Target, an AraC family transcriptional regulator from Bacteria, possibly one domain of it: MSDITSSSLDESFIQKTIKTVEEHIENPQFSVEELSSIIGMSRSNLYNKLMSITGSSPSEFIRIIRLKKSLKLLEKTQMTVAEVAYKVGFNTPKIFTHYFKEEYKMTPTEYRKQKEQSPQS
Starting binder, a nanobody: QVQLVESGGGLVQAGASLRLSCAASGSIGYLLRYTMGWYRQAPGKQRELVAAIIGFFGVINYADSVKGRFTISRDRAKNMVYLQMNSLKPEDTAVYYCNFDRTSRGREYNSWGQGTQVTVSS

Backbone model:
């Protein structure tokens, strides 16, 4: 049970971080500085802890949370790709599409088509 | 350096099931940073994606040809990735390869297993 306690602390930190980012997701100006302030950690300590647990920098982790949230919008709404990009806090649709494709190996449009063919996902 | 070993392949009849396993060993820290997947290559064809579990959140992607029949999963505690293959068809015959890849910061690391043969007879 001691392993679970250590894992529970890391899990609690990650859940708090995700929740904090999600609460500010529409704000494209939400930054690592603001995240570190809310979490109560220096930028350096936040970096080290996120890298240790997730293998991602804070800025990368914010971005992958935004990309993850975009999946539901693409599946559940008729929003354009541009509208989805802005809704999850990207500055431009081009930047959104670039990182979406890098992360998921397909475009947002392709992802939407895939889910229309398999609505049970 | 991550080393991957696949197992679970074999010869089965159409309609049967197989479960492939991929054991990761070596320097496997930050395993959740990787896209972990299964690819397959039939004779005379190019290697194609079958299924992937992507990154920290574990977003899953399947090739259209296997949706509803194949299930990818991972076990972080055991450093294992699995492919459950149900309702197998002769078209699924191929060598199946496990792959771990990290592409979000350029390719820092890309590792392949040696493959496991799956043969589905009609």

Residues are numbered sequentially along each chain shown, so the nanobody numbers do not follow an antibody scheme. The target site is built mostly from helices. It offers a greasy surface that includes Ile14, Ile18, Phe61, Ile64, Ile65 and Leu71, and next to it a short loop stretch at Gly55, Ser56 and Ser57. Charged residues lie around these: Glu60, Lys68, Glu102, Glu103 and Lys105. The nanobody meets this site with its three binding loops, CDR1, CDR2 and CDR3, and a few framework residues. The structures and the effects on binding described here all come from computation; none has been measured. Each variant is compared with the working design, which starts as the sequence above.

In CDR2, the binder's Val59 packs on target residues Lys68, Leu71 and Tyr104. In CDR3, its Thr103 hydrogen-bonds to Lys105. What happens with Val59Leu and Thr103Asn together?

Prediction: the pair is harmless, with no real change in affinity, and the working design stays as it is. Leu59 keeps Leu71 and Tyr104 and exchanges Lys68 for Tyr111. Asn103 leaves Lys105 and hydrogen-bonds to the backbone of Glu102. One greasy side chain probably substitutes well for another here.

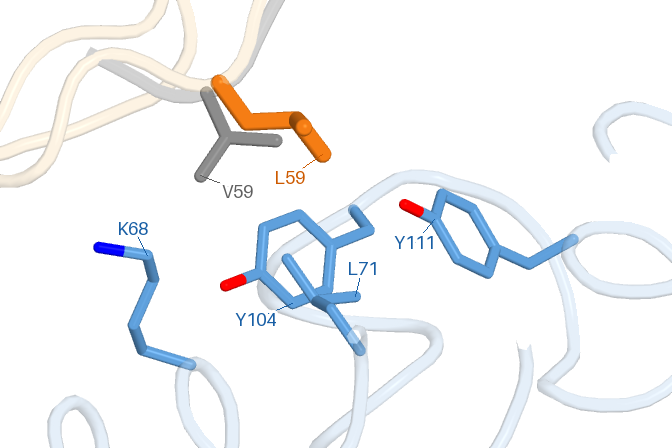
Close-up of Val59Leu, with the old side chain in gray, the new one in orange and the target's Lys68, Leu71, Tyr104 and Tyr111 in blue. These views use one predicted model apiece and draw its polar contacts as dashes; a bond that most other predictions lack is treated as absent in the text.

Asp101 lies in CDR3 and has no steady contact with the target. Does Asp101Tyr, made alone, change the binding?

Prediction: it is neutral, and Asp101 remains in the working design. Tyr101 now packs on the target's Lys105, a reasonable partner for an aromatic ring, but the added contact brings no predicted gain.

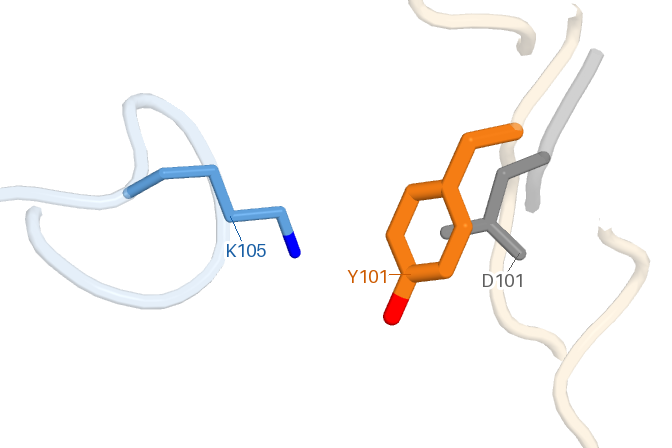
Close-up of Asp101Tyr with the target's Lys105.

Phe56 in CDR2 packs on the target's Ile14, Thr54 and Phe61, while Arg102 in CDR3 touches nothing steadily. How does the variant with Phe56Tyr and Arg102Tyr fare?

Prediction: the modelled interaction is about as strong as before, so neither replacement is carried forward. Tyr56 holds the same three neighbors, and Tyr102 only grazes Gly55. Tyrosine keeps the aromatic ring of phenylalanine, which may be why the exchange at 56 is tolerated.

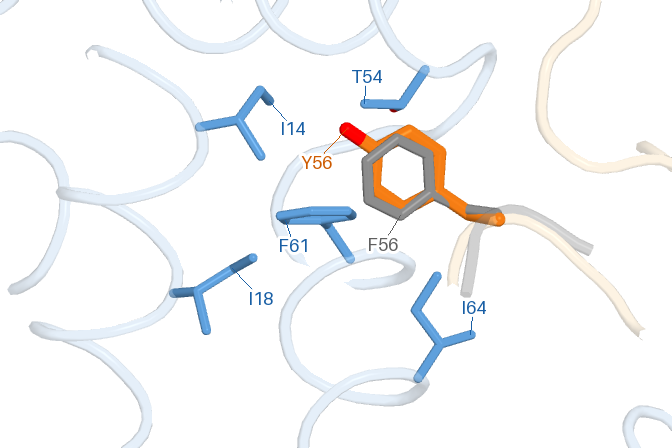
Close-up of Phe56Tyr with the target's Ile14, Ile18, Thr54, Phe61 and Ile64.

Tyr30, in CDR1, packs on Met51, Ser52 and Gly55 of the target. What does removing its hydroxyl, Tyr30Phe, do?

Prediction: harmless again, and Tyr30 stays. This is surprising at first sight, because Phe30 loses all steady contact. Elsewhere, though, the binder's Leu32 packs on Ile53 and its Arg33 forms a salt bridge with Glu103, which may make up for the loss.

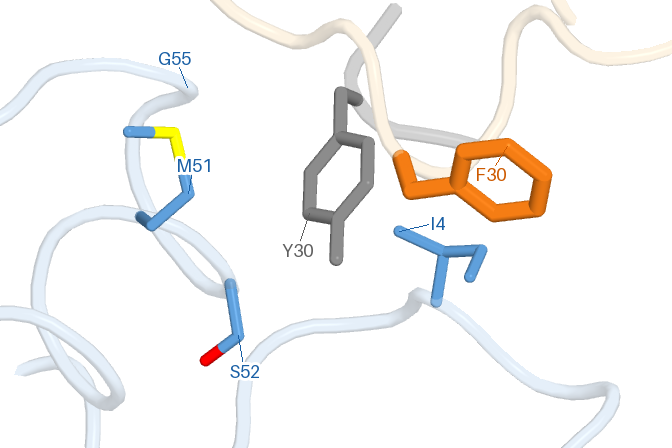
Close-up of Tyr30Phe with the target's Ile4, Met51, Ser52 and Gly55.

The next variant returns to Tyr30, with the contacts just described, and adds a CDR2 position, Ile54, which packs on Glu103 and Tyr104. What follows from Tyr30Asn plus Ile54Glu?

Prediction: the pair strongly destabilizes the complex and is dropped. The nanobody settles on the target in a different pose, where Asn30 hydrogen-bonds to Ser56 and Glu54 forms a salt bridge with Lys68. A likely problem is that Glu54 brings negative charge to a spot that faced Glu103, but the two replacements are not separated here.

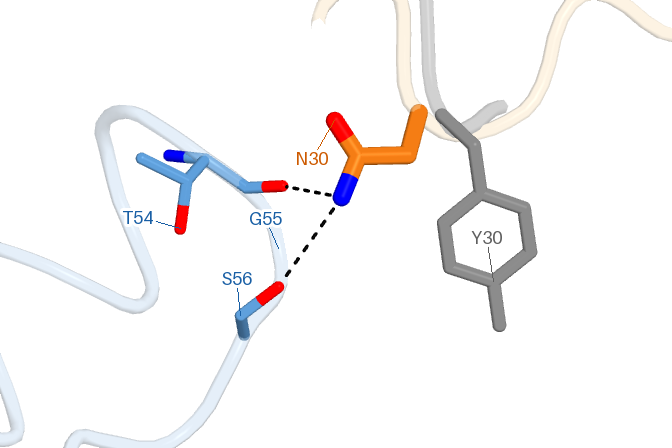
Close-up of Tyr30Asn, the old binder laid onto the new pose, with the target's Thr54, Gly55 and Ser56.

Phe57 of CDR2 packs on Ile18, Ile64, Ile65 and Lys68 of the target, and Thr103 of CDR3 hydrogen-bonds to Lys105. Can the design take Phe57Tyr with Thr103Leu?

Prediction: affinity is plainly lower, and the working design is unchanged. The pose shifts, Tyr57 no longer reaches Ile18, and Leu103 has no steady partner. Leucine cannot replace threonine's side-chain hydrogen bond, though how much each replacement costs remains open.

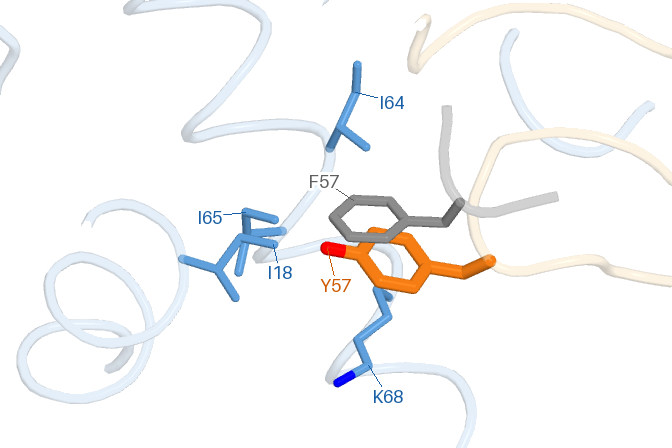
Close-up of Phe57Tyr with the target's Ile18, Ile64, Ile65 and Lys68.

Phe57 is tested again, from the same set of contacts, now as Phe57Ile. With it comes Ser104Asp in CDR3, where Ser104 has no steady contact. What is the effect?

Prediction: strongly harmful, and both are rejected. The model finds no placement reliable enough to read new contacts from. Isoleucine is greasy but lacks the ring, and Asp104 adds a negative charge; either could contribute.

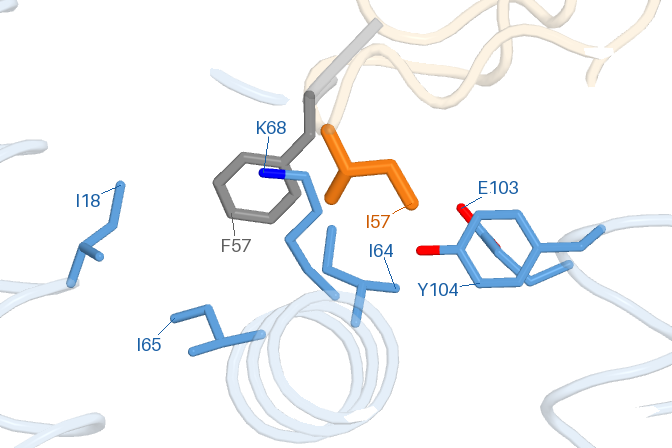
Close-up of Phe57Ile, the variant laid onto the earlier design's pose, with the target's Ile18, Ile64, Ile65, Lys68, Glu103 and Tyr104.

Ile54, which packs on Glu103 and Tyr104, can also be made much larger. What does Ile54Trp do by itself?

Prediction: the complex is neither stabilized nor destabilized to any real extent, so Ile54 stays. Trp54 keeps Tyr104, gives up Glu103, and gains Met106 and Tyr111. The bigger aromatic surface finds new partners without a predicted benefit.

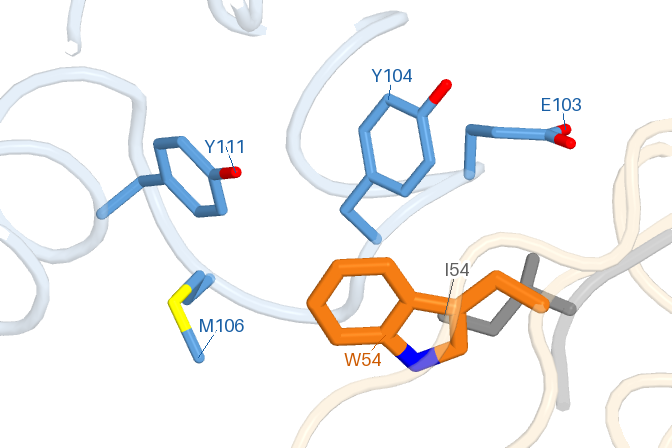
Close-up of Ile54Trp with the target's Glu103, Tyr104, Met106 and Tyr111.

In CDR3, Arg105 packs on the target's Glu60 and forms a salt bridge with it. How much is lost with Arg105Asn?

Prediction: essentially nothing; the replacement is harmless, and it is not adopted. Asn105 carries no charge and has only a marginal touch on Glu60. In this setting the salt bridge seems to add little.

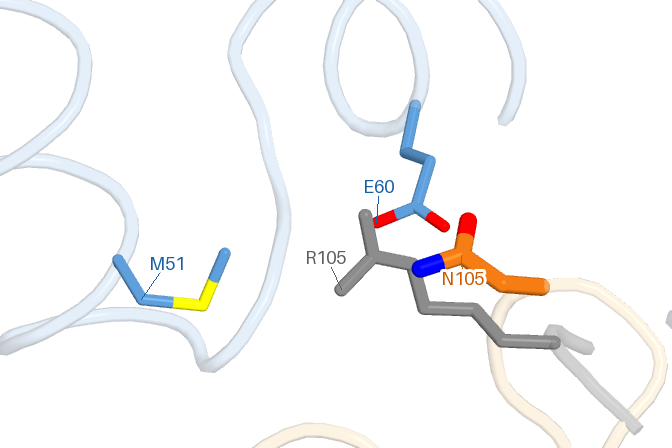
Close-up of Arg105Asn with the target's Met51 and Glu60.

Arg33 in CDR1 packs on Thr54 and Gly55, and Arg105 has the Glu60 contacts just described. What happens when they become Arg33Phe and Arg105His?

Prediction: the modelled interaction becomes far weaker, and the working design keeps both arginines. No trustworthy pose emerges, so the new contacts cannot be described. Loss of the Glu60 salt bridge alone is an unlikely cause, since Arg105Asn loses it at no cost; the bulky, greasy Phe33 is a possible one.

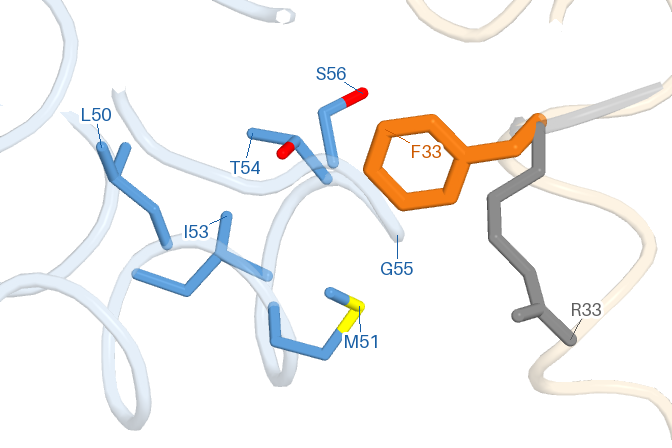
Close-up of Arg33Phe, the variant laid onto the earlier design's pose, with the target's Leu50, Met51, Ile53, Thr54, Gly55 and Ser56.

Ile54 packs on Glu103 and Tyr104, and Asp101 still lacks a steady contact. What do Ile54Ser and Asp101Tyr do in combination?

Prediction: the combination is helpful, with plainly higher affinity, and both replacements enter the working design. Ser54 still packs on Glu103 and Tyr104, and Tyr101 packs on Glu102 and Lys105. The binder's Thr35 also hydrogen-bonds to the backbone of Glu103, and Thr35 and Leu49 pack on Lys105, while Asn61 loses its hydrogen bond to Gln114. The small serine may allow this closer fit. Asp101Tyr alone was neutral, but Ile54Ser has not been tried alone, so the gain belongs to the pair.

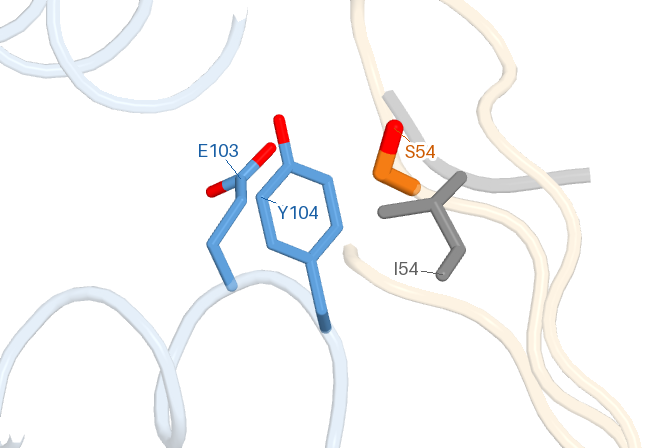
Close-up of Ile54Ser with the target's Glu103 and Tyr104.

In the updated working design, Phe57 still packs on Ile18, Ile64, Ile65 and Lys68. Is there any advantage in a larger ring, Phe57Trp?

Prediction: no, it is harmful, and Phe57 is retained. The contacts do not explain this: Trp57 keeps every neighbor and adds a hydrogen bond to the backbone of Ile64, and Arg33 gains a salt bridge with Glu60. Tryptophan's extra size may carry a cost that the contacts do not show.

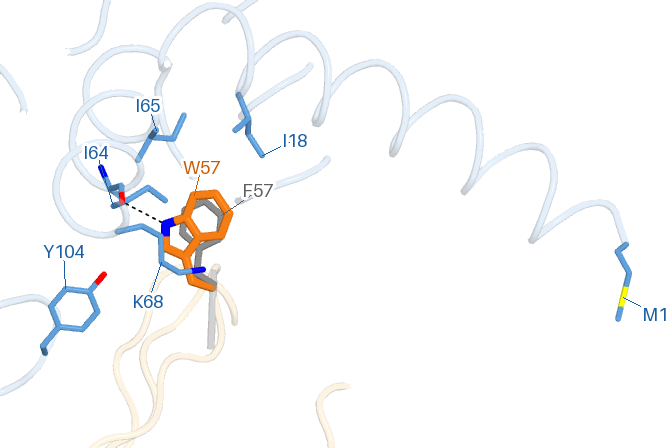
Close-up of Phe57Trp with the target's Met1, Ile18, Ile64, Ile65, Lys68 and Tyr104.

Phe56 now packs on Ile4 as well as Ile14, Thr54 and Phe61, and Tyr101 packs on Glu102 and Lys105. What is the result of Phe56Gln with Tyr101Ile?

Prediction: the complex is strongly destabilized, and the variant is set aside. The model cannot place it dependably. Polar glutamine is a poor match for the greasy neighbors of Phe56, but Tyr101 changes too, so the blame cannot be assigned.

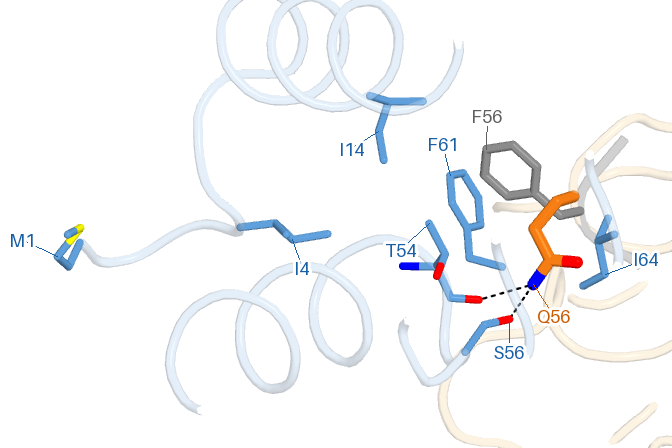
Close-up of Phe56Gln with the target's Met1, Ile4, Ile14, Thr54, Ser56, Phe61 and Ile64.

Phe56 has the same neighbors in the next variant, and Leu32 in CDR1 lightly brushes Ile4 and Thr54. What do Leu32Phe and Phe56Pro do?

Prediction: affinity is lower, plainly so, and neither is kept. Pro56 reaches only Ile64, and Phe32 has no steady contact. Arg33 gains a salt bridge with Glu103, but Leu49 and Ala52 leave Lys105, and Ser104 loses its hydrogen bond to Glu60. Proline is probably too small to fill the place of a phenylalanine ring, although Leu32Phe may also matter.

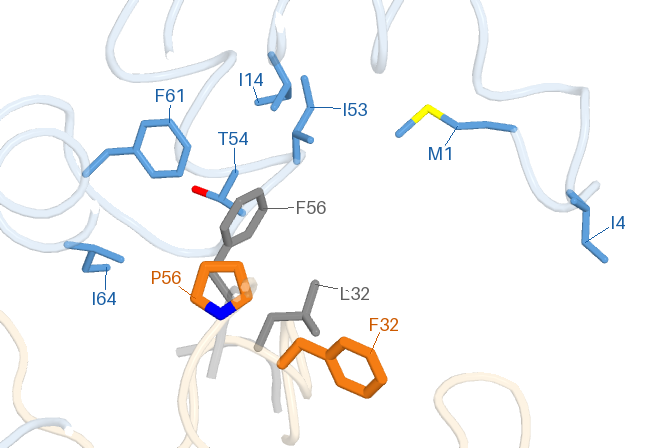
Close-up of Phe56Pro and Leu32Phe with the target's Met1, Ile4, Ile14, Ile53, Thr54, Phe61 and Ile64.

Arg33 packs on Gly55 in the working design. What does the much shorter, uncharged side chain of Arg33Ser do?

Prediction: it is helpful, the modelled interaction gets plainly stronger, and Ser33 is carried forward. Ser33 still packs on Gly55. Meanwhile Arg105 gains a side-chain hydrogen bond to Tyr47 and a backbone one to Glu60. A small residue seems to suit this place beside glycine, and the new Arg105 contacts may be part of the gain.

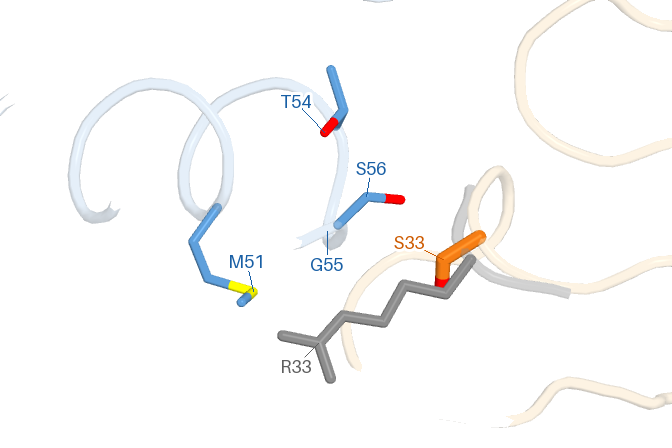
Close-up of Arg33Ser with the target's Met51, Thr54, Gly55 and Ser56.

Phe56, packing on Ile14, Thr54 and Phe61, is now replaced alone. Does a greasy side chain without a ring, Phe56Ile, serve as well?

Prediction: it does not; the replacement is plainly harmful, and Phe56 stays. Ile56 keeps Thr54 and Phe61 but loses Ile14. Since isoleucine is greasy too, the aromatic ring itself appears to matter.

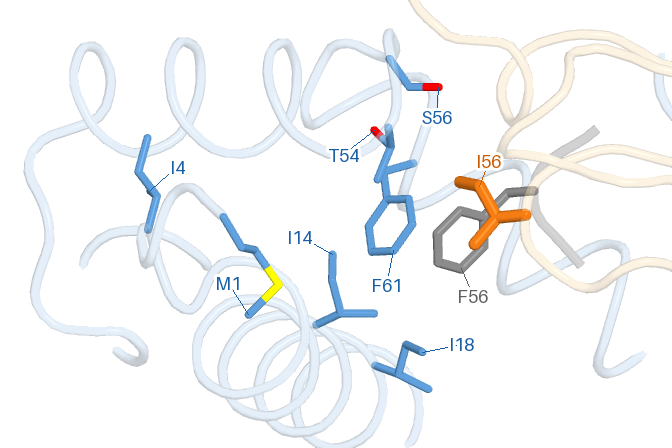
Close-up of Phe56Ile with the target's Met1, Ile4, Ile14, Ile18, Thr54, Ser56 and Phe61.

Tyr30 packs on Met51, Ser52 and Gly55, and Ser104 hydrogen-bonds to Glu60. How does the variant with Tyr30Asn and Ser104His compare?

Prediction: it is helpful, with plainly higher affinity, and both replacements join the working design. Asn30 hydrogen-bonds to the backbone of Ser52 and Ile53 and packs on Thr54 and Gly55. His104 keeps the hydrogen bond to Glu60 and also packs on Glu60 and Met51. Polar Asn30 can pair with exposed backbone, and the larger His104 covers more surface; their shares of the gain are not separated.

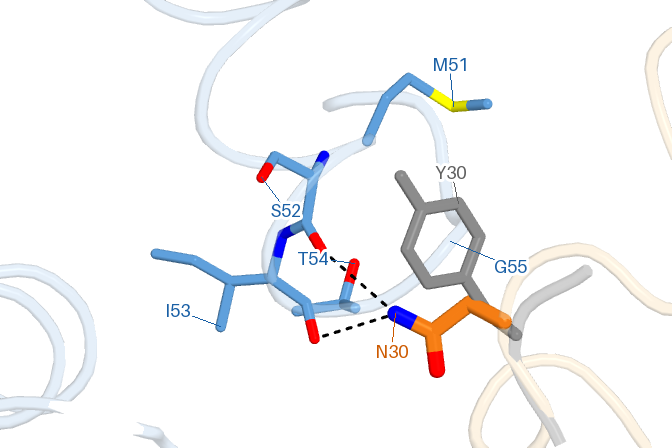
Close-up of Tyr30Asn with the target's Met51, Ser52, Ile53, Thr54 and Gly55.

This last working design is the overall best. It carries Tyr30Asn, Arg33Ser, Ile54Ser, Asp101Tyr and Ser104His, and its predicted affinity is far higher than the starting binder's.

Final binder: QVQLVESGGGLVQAGASLRLSCAASGSIGNLLSYTMGWYRQAPGKQRELVAAISGFFGVINYADSVKGRFTISRDRAKNMVYLQMNSLKPEDTAVYYCNFYRTHRGREYNSWGQGTQVTVSS

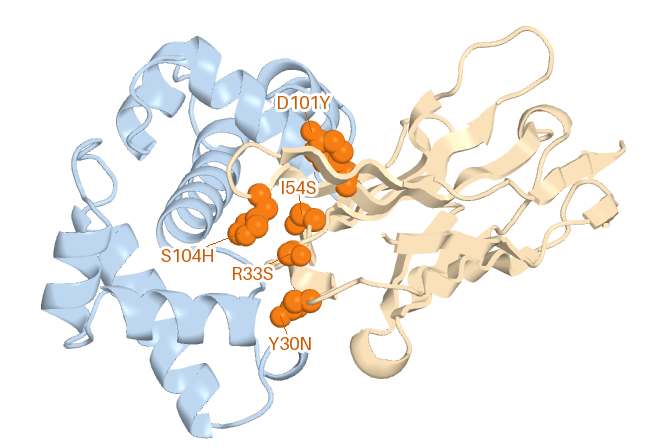
The whole final complex, target in pale blue and binder in pale orange, with the side chains that differ from the start as orange spheres.

What does this target want from a binder? The predictions favor two phenylalanines at the center of CDR2. Phe56 sits among Met1, Ile4, Ile14, Thr54 and Phe61. Isoleucine alone is harmful there, and the variants containing glutamine or proline also do worse; tyrosine, tested alongside another replacement, is tolerated. Phe57 sits on Ile18, Ile64, Ile65 and Lys68. Tryptophan alone is harmful, and the variants with tyrosine or isoleucine fare badly too, so phenylalanine is the safest choice. Val59 supports this greasy patch, and leucine appears acceptable there.

Near Gly55, the predictions favor a small residue at 33: serine alone helps, whereas the variant with phenylalanine does badly. At 30, asparagine suits the exposed backbone of Ser52 and Ile53, but it appears in both a harmful pair and a helpful one, so its own effect is uncertain.

Facing Glu103 and Tyr104, position 54 accepts tryptophan and, in a helpful pair, serine. Glutamate is best avoided beside Glu103, though its one test was also a pair.

In CDR3, Tyr101 suits Glu102 and Lys105, but its benefit is seen only together with Ser54. His104 suits Glu60 and Met51, with its credit shared with Asn30. Arg105 reaches Tyr47 and Glu60 in the final model, yet the earlier asparagine result warns against counting on a salt bridge alone. The predictions favor filling the greasy patch with the right rings first, then fitting small and polar side chains around its edge.